# Design review: a nanobody against a Planococcaceae HEAT repeat protein

The starting design is a 125-residue nanobody (VHH) that sets all three CDR loops against a mostly helical face of its target, a HEAT repeat domain-containing protein from Planococcaceae. All structures and binding outcomes here are computed, not measured.

Target sequence, possibly one domain of the protein: MDGQQLFFTTLRDWTPQDEATVLKMDYEARARVAKTIACAGLLIDLSLDQHTIVRESVAQNKNTPMRTLRRLAEEDLSSSVKQAAQRTLSSLI

Starting design: QVQLQESGGGLVQPGGSLRLSCAASGFDIEDYRMSWVRQAPGEGREWVSYITASGAVKYYADSVKGRFTIARDNVKNTLYLLMDSLKSDDTAVYYCARASAFGGDFEKNEEADVWGQGTQVTVSS

Numbering runs sequentially along each chain, with no antibody scheme. Residues belong to the binder unless labelled as the target's.

In CDR1, D28, E30 and D31 form salt bridges with target R67, while Y32 and R33 rest on target L48. CDR2 lies across target P16, E19, A20, G41 and I44, with the backbones of A53 and S54 hydrogen-bonded to target D45. In CDR3, F102 meets target L48 and Q50, and F106 meets target L23. Each variant is made from the parent sequence, the best design so far, and its changes carry forward only if predicted binding improves.

## CDR2 and its flanking loops

V57L/A101P/F102A alters a valine lying on target E19 and A20, an alanine grazing target L48 and D49, and a phenylalanine against target Q50. The variant is predicted to improve binding and becomes the parent sequence. L57 reaches target A20, L23 and K24, and P101 settles on target L48. A102 keeps the backbone hydrogen bond to target L48 and touches target R55. Leucine's reach and proline's rigidity may both help, though neither is tested alone.

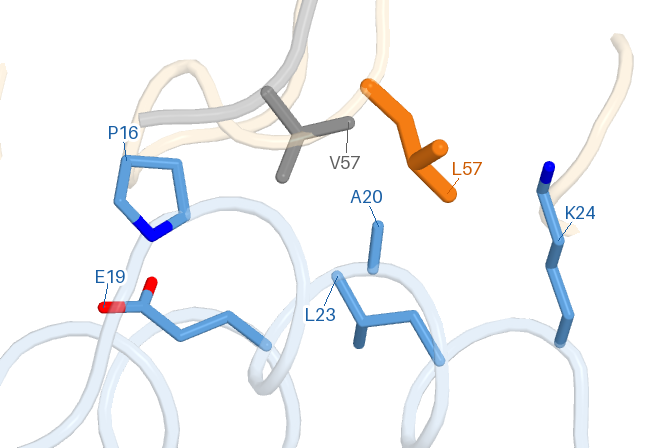
V57L near target A20, L23 and K24, with the old side chain gray, the new one orange and target residues blue. The close-ups each come from a single predicted structure, whose polar contacts are dashed; the text follows the consensus of the predictions, so the two can differ.

In D31Q/A56R/G104H, the outgoing aspartate pairs with target R67, the alanine sits on target E19 and A20, and the glycine skims target Q50. Predicted affinity is higher, making this the parent sequence. Q31 contacts target R67 and hydrogen-bonds to target T68. R56 stretches along target T15 and P16, bonds to the backbone of target W14 and forms a salt bridge with target E19. H104 makes little contact, so the other two changes are likelier contributors.

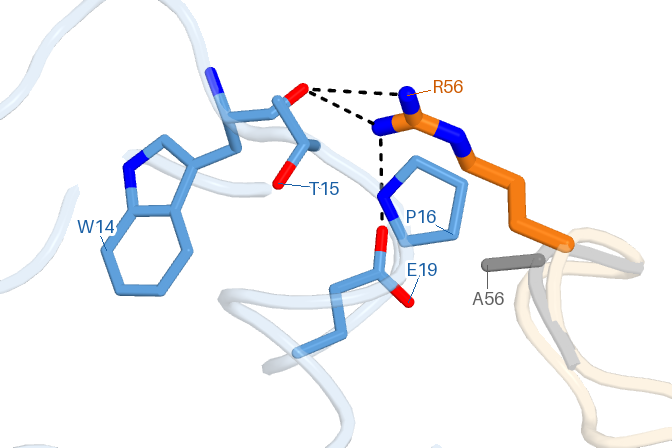
A56R beside target W14, T15, P16 and E19, with the old binder laid onto the new pose.

R56A/G103A/F106L replaces that arginine, a glycine near target Q50, and a ring covering target A20, L23 and K24. A weaker binder is expected. A56 only brushes the surface and L106 finds no lasting contact, suggesting that the smaller side chains leave this patch underfilled.

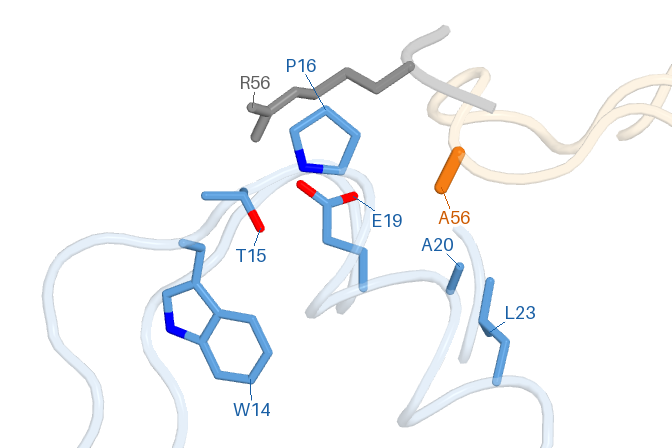
R56A with target W14, T15, P16 and E19.

## CDR1 and the patch around target D45

Q31Y/A53L/F106P changes residues touching target R67 and T68, target I44 and D45, and the target L23 patch, respectively. Predicted affinity is far lower, and no reliable pose emerges. Leucine may crowd the close approach to target D45, or proline may distort CDR3, but there are no contacts to confirm either.

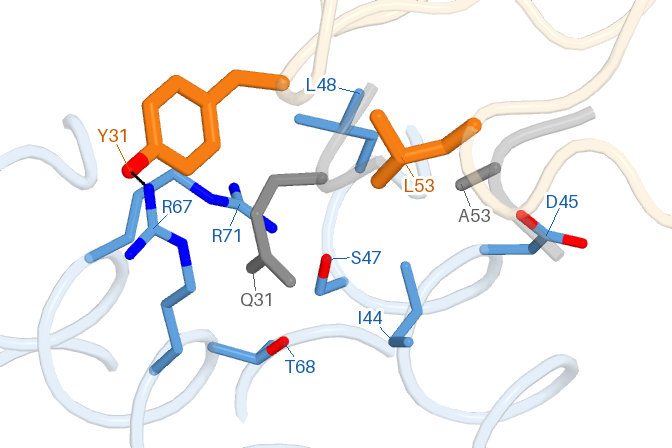
Q31Y and A53L with target I44, D45, R67 and T68.

Q31E/R56A/F106L exchanges the glutamine on target T68, the arginine on target E19 and the ring on target L23. It is predicted to impair binding severely. E31 gains salt bridges to target R67 and R71, while A56 keeps only target E19 and L106 only target L23. The added charge pairs apparently cannot offset the losses, and may carry a desolvation cost.

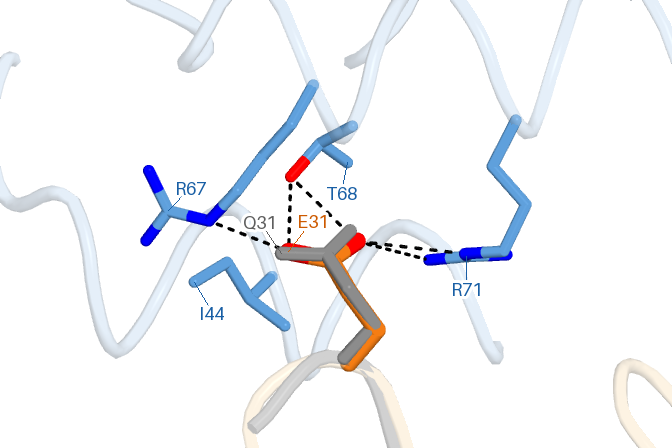
Q31E with target R67, T68 and R71.

Before A53K/L57W/Y59M, A53 sits against target I44 and D45, L57 covers target P16, E19 and A20, and Y59 hardly reaches target A20. The variant is expected to be a much weaker binder. Its placement is uncertain; lysine could in principle pair with target D45, but it or the tryptophan may be too large.

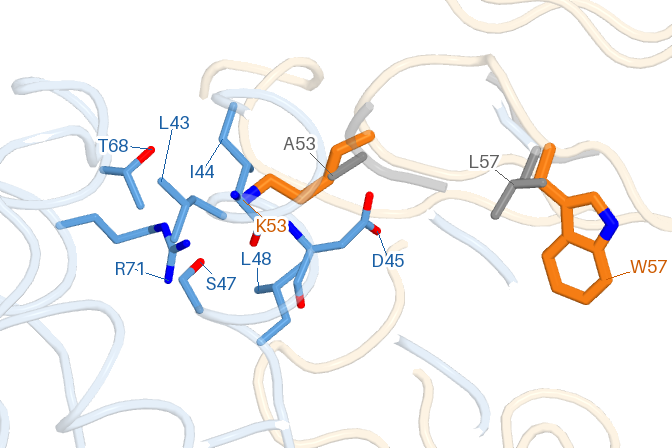
L57W and A53K laid onto the earlier design's pose, with target I44, D45 and L48.

Q31S/G103T/F106Y acts on the hydrogen bond to target T68, a glancing contact with target Q50, and the ring over target A20, L23 and K24. Predicted affinity is lower. S31 and T103 scarcely engage, while Y106 touches target L23 and R30 and hydrogen-bonds to target D49. Serine seems too short, and the ring's new contacts may not repay those it gives up.

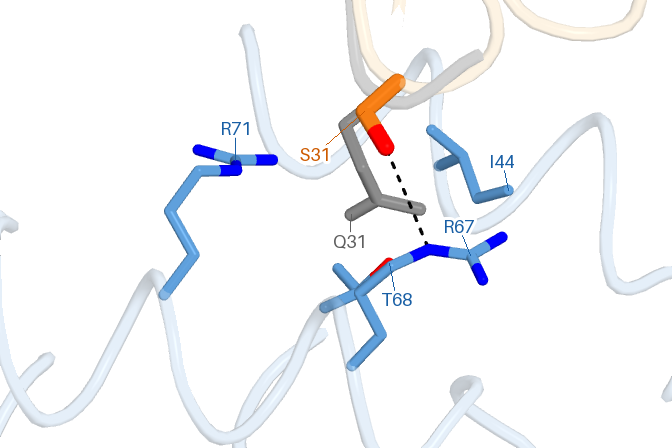
Q31S with target I44, R67, T68 and R71.

## The target E19 and L48 surfaces

R56A/P101R/E107R replaces the salt-bridge partners of target E19 and K24, plus the proline on target L48, D49 and Q50. A far weaker binder is expected. A56 still touches target P16 and E19, but R101 makes little contact and R107 none that persists. Arginine at 107 may be repelled by target K24.

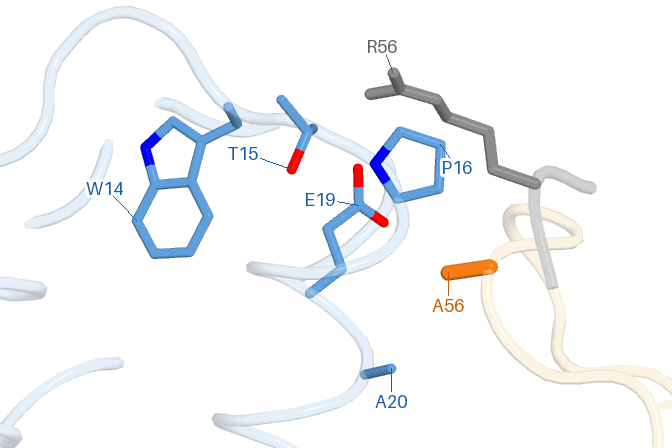
R56A beside target W14, P16, E19 and A20.

Q31R/T52H/G103S changes the glutamine on target R67 and T68 and two residues that only graze target D45 and Q50. Predicted affinity falls steeply, and the complex has no dependable pose. R31 may repel target R67 and R71, and H52 may crowd CDR2.

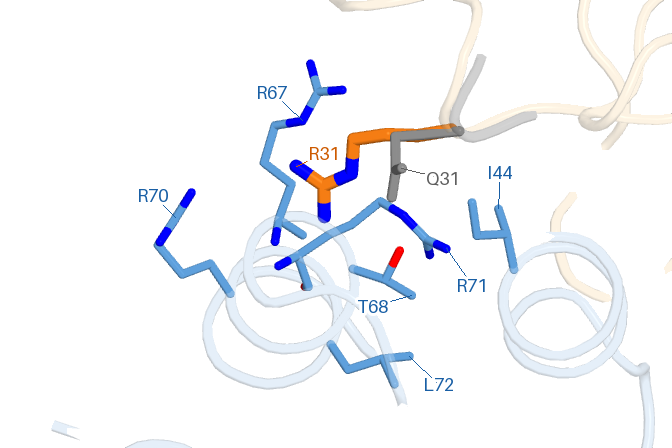
Q31R laid onto the earlier design's pose, near target R67, T68 and R71.

A53Y/S54G/R56S alters both residues whose backbones bond to target D45, along with the arginine on target E19. The changes are predicted to impair binding greatly. With no trustworthy pose, the explanation is tentative: tyrosine may not fit, and both side chains that bonded to target E19 are gone.

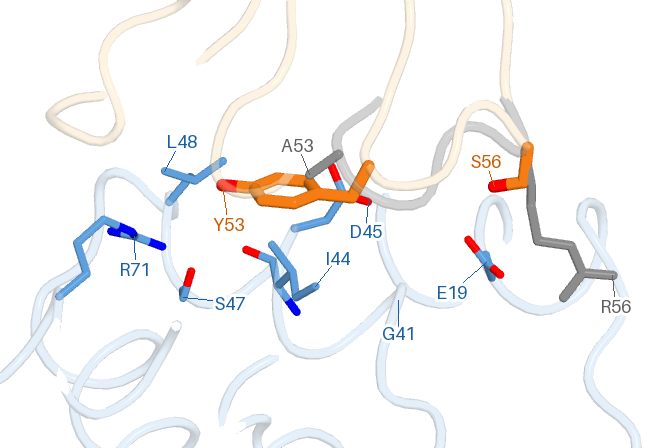
A53Y and R56S laid onto the earlier design's pose, near target E19, I44 and D45.

In R56A/P101L/F106L, the original residues cover the target's W14 loop and E19, its L48 to Q50 stretch, and its L23 patch. Predicted affinity is much lower. A56 loses the polar bonds, L101 retains only target L48, and L106 only target L23. Thinner contact at all three sites probably adds up.

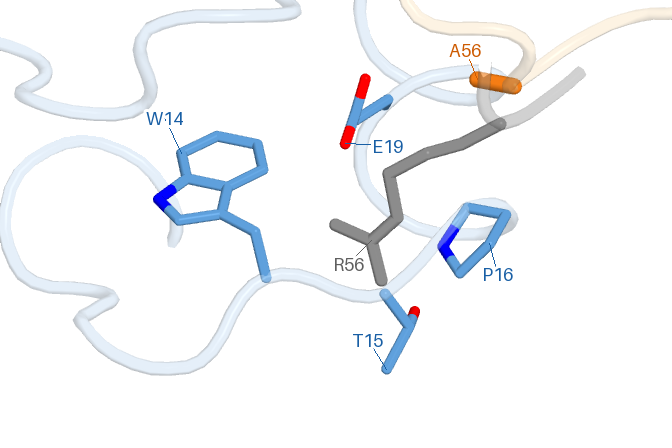
R56A against target W14, T15, P16 and E19.

Q31E/R33I/R56A replaces the partners of target T68, D45 and E19, with R33 bonding to both the backbone and side chain of that aspartate. This is expected to be a much weaker binder. E31 pairs with target R71, I33 leans on target L48, and A56 touches target E19. Losing both arginines' salt bridges likely outweighs the new one.

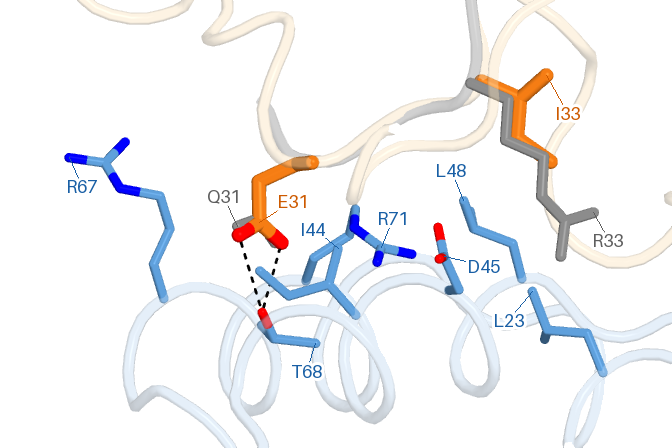
Q31E and R33I with target D45, L48, T68 and R71.

Q31Y/R56N/P101Q swaps residues that contact target T68, E19 and L48, respectively. Predicted binding is sharply impaired. Y31 lies on target I44 and R67, N56 hydrogen-bonds to target E19, and Q101 turns to target D76. These contacts seem poor substitutes for the originals, and E30 also loses its salt bridge to target R67.

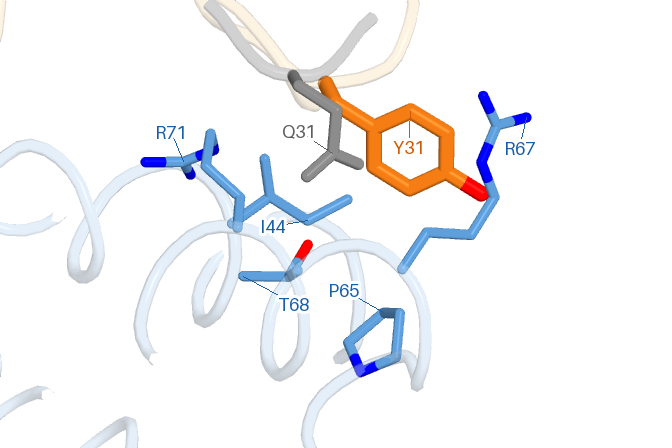
Q31Y with target I44, R67 and T68.

## The face from target D45 to R71

R33N/L57I/G103E changes the arginine on target D45, the leucine over target P16, E19 and A20, and the glycine near target Q50. The result is lower predicted affinity. E103 gains a salt bridge to target R30 and hydrogen bonds to target Q50 and H51. However, N33 releases target D45 and I57 loses target P16, which may cost more.

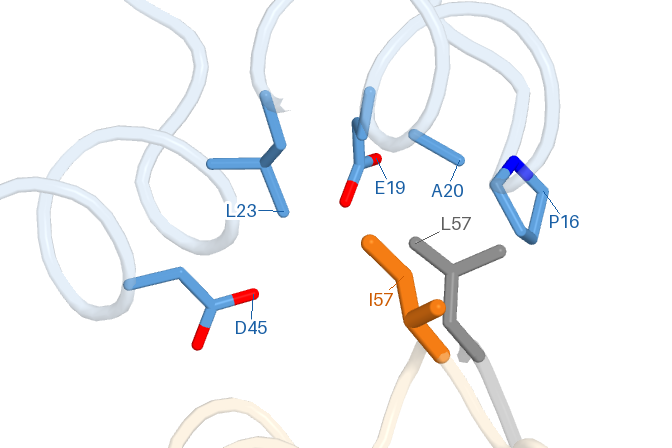
L57I with target P16, E19 and A20.

E30N/Y32L/F106D replaces an acid paired with target R67, a ring on target L48 and R71, and the ring on the target L23 patch. The variant is predicted to bind far more weakly. None of the new residues engages well, and the salt bridges of R33 and E107 also disappear. The rings may help seat the loops for those neighbouring interactions.

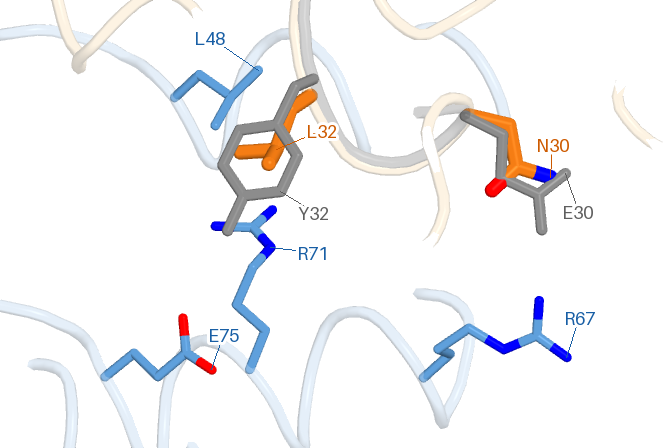
Y32L and E30N with target L48, R67 and R71.

A53H/S54H/R56N alters the CDR2 residues that hold target D45 and E19. Predicted affinity drops a long way, and the binder cannot be placed reliably. Two histidine rings plausibly overfill a site where the backbone comes close to the target.

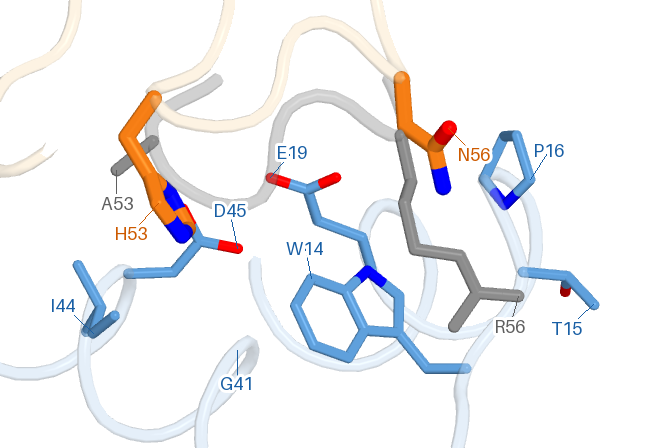
A53H and R56N with target W14, E19, I44 and D45.

D28Q/R33K/E107Q substitutes the salt-bridge partners of target R67, D45 and K24. It is predicted to impair binding. Q28 still hydrogen-bonds to target R67, but K33 rests on target L48 and Q107 has no stable partner. All three charge pairs are lost, and lysine apparently cannot reproduce arginine's bonding geometry here.

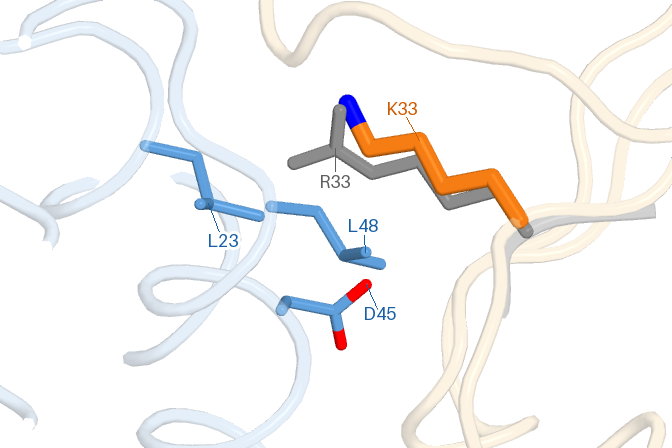
R33K with target D45 and L48.

With Y32H/R33G/A53S, the residues replaced touch target L48 and R71, target D45, and target I44 and D45, respectively. The expected result is a weaker binder. S53 fits and adds a hydrogen bond to target D45, but H32 and G33 make little contact and S54 loses its hold. The CDR1 losses may dominate, although serine's own effect is not isolated.

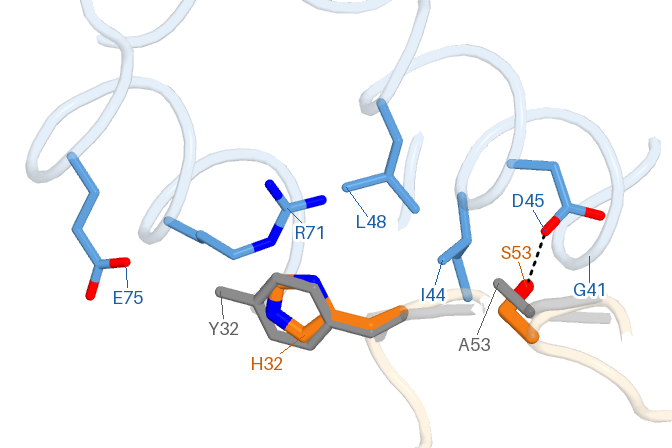
A53S and Y32H with target I44, D45, L48 and R71.

Q31W/R56I/L57F changes the glutamine on target R67 and T68 and the two residues covering target P16 and E19. Predicted affinity is far lower. No credible pose is available to explain this, but bulky hydrophobic groups probably suit these partly polar sites poorly.

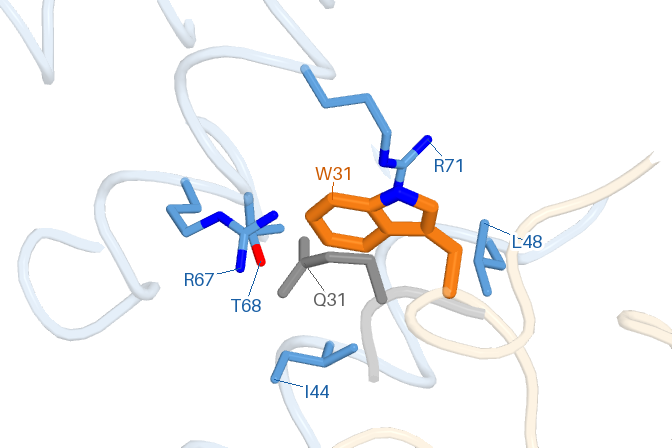
Q31W with target I44, R67, T68 and R71.

## The whole interface

The best design combines V57L/A101P/F102A with D31Q/A56R/G104H. It is expected to be a much stronger binder than the starting design, and its interface is modelled with confidence.

Final sequence: QVQLQESGGGLVQPGGSLRLSCAASGFDIEQYRMSWVRQAPGEGREWVSYITASGRLKYYADSVKGRFTIARDNVKNTLYLLMDSLKSDDTAVYYCARASPAGHDFEKNEEADVWGQGTQVTVSS

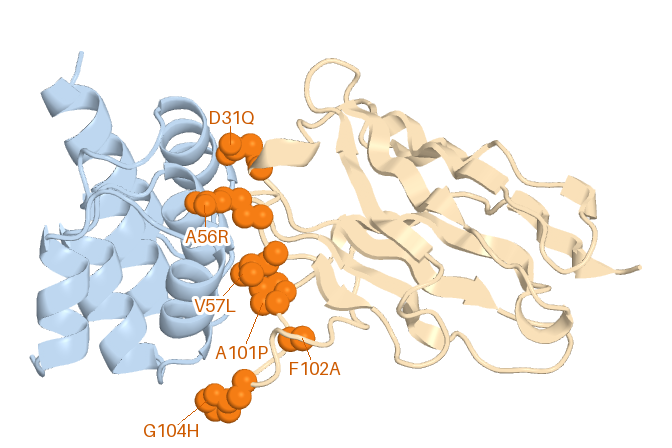
The final complex, with the target pale blue, the binder pale orange and side chains that differ from the start as orange spheres.

The predictions favor complementary charges across the site: R33 on target D45, R56 on target E19, D28 and E30 on target R67, and E107 on target K24. They also favor small residues at 53 and 54, whose backbones bond to target D45, and a neutral glutamine at 31 reaching target T68. Nonpolar contact comes from Y32 and P101 around target L48, and from L57 and F106 along the target's P16 to K24 helix.

Because every variant combines changes, advice on single positions is inferred. The predictions disfavor bulk at 53, aromatic or positive residues at 31, replacing either arginine or the proline, and removing the rings at 32 and 106. Added salt bridges at 31 or 103 do not rescue predicted affinity in variants that give up R33 or R56.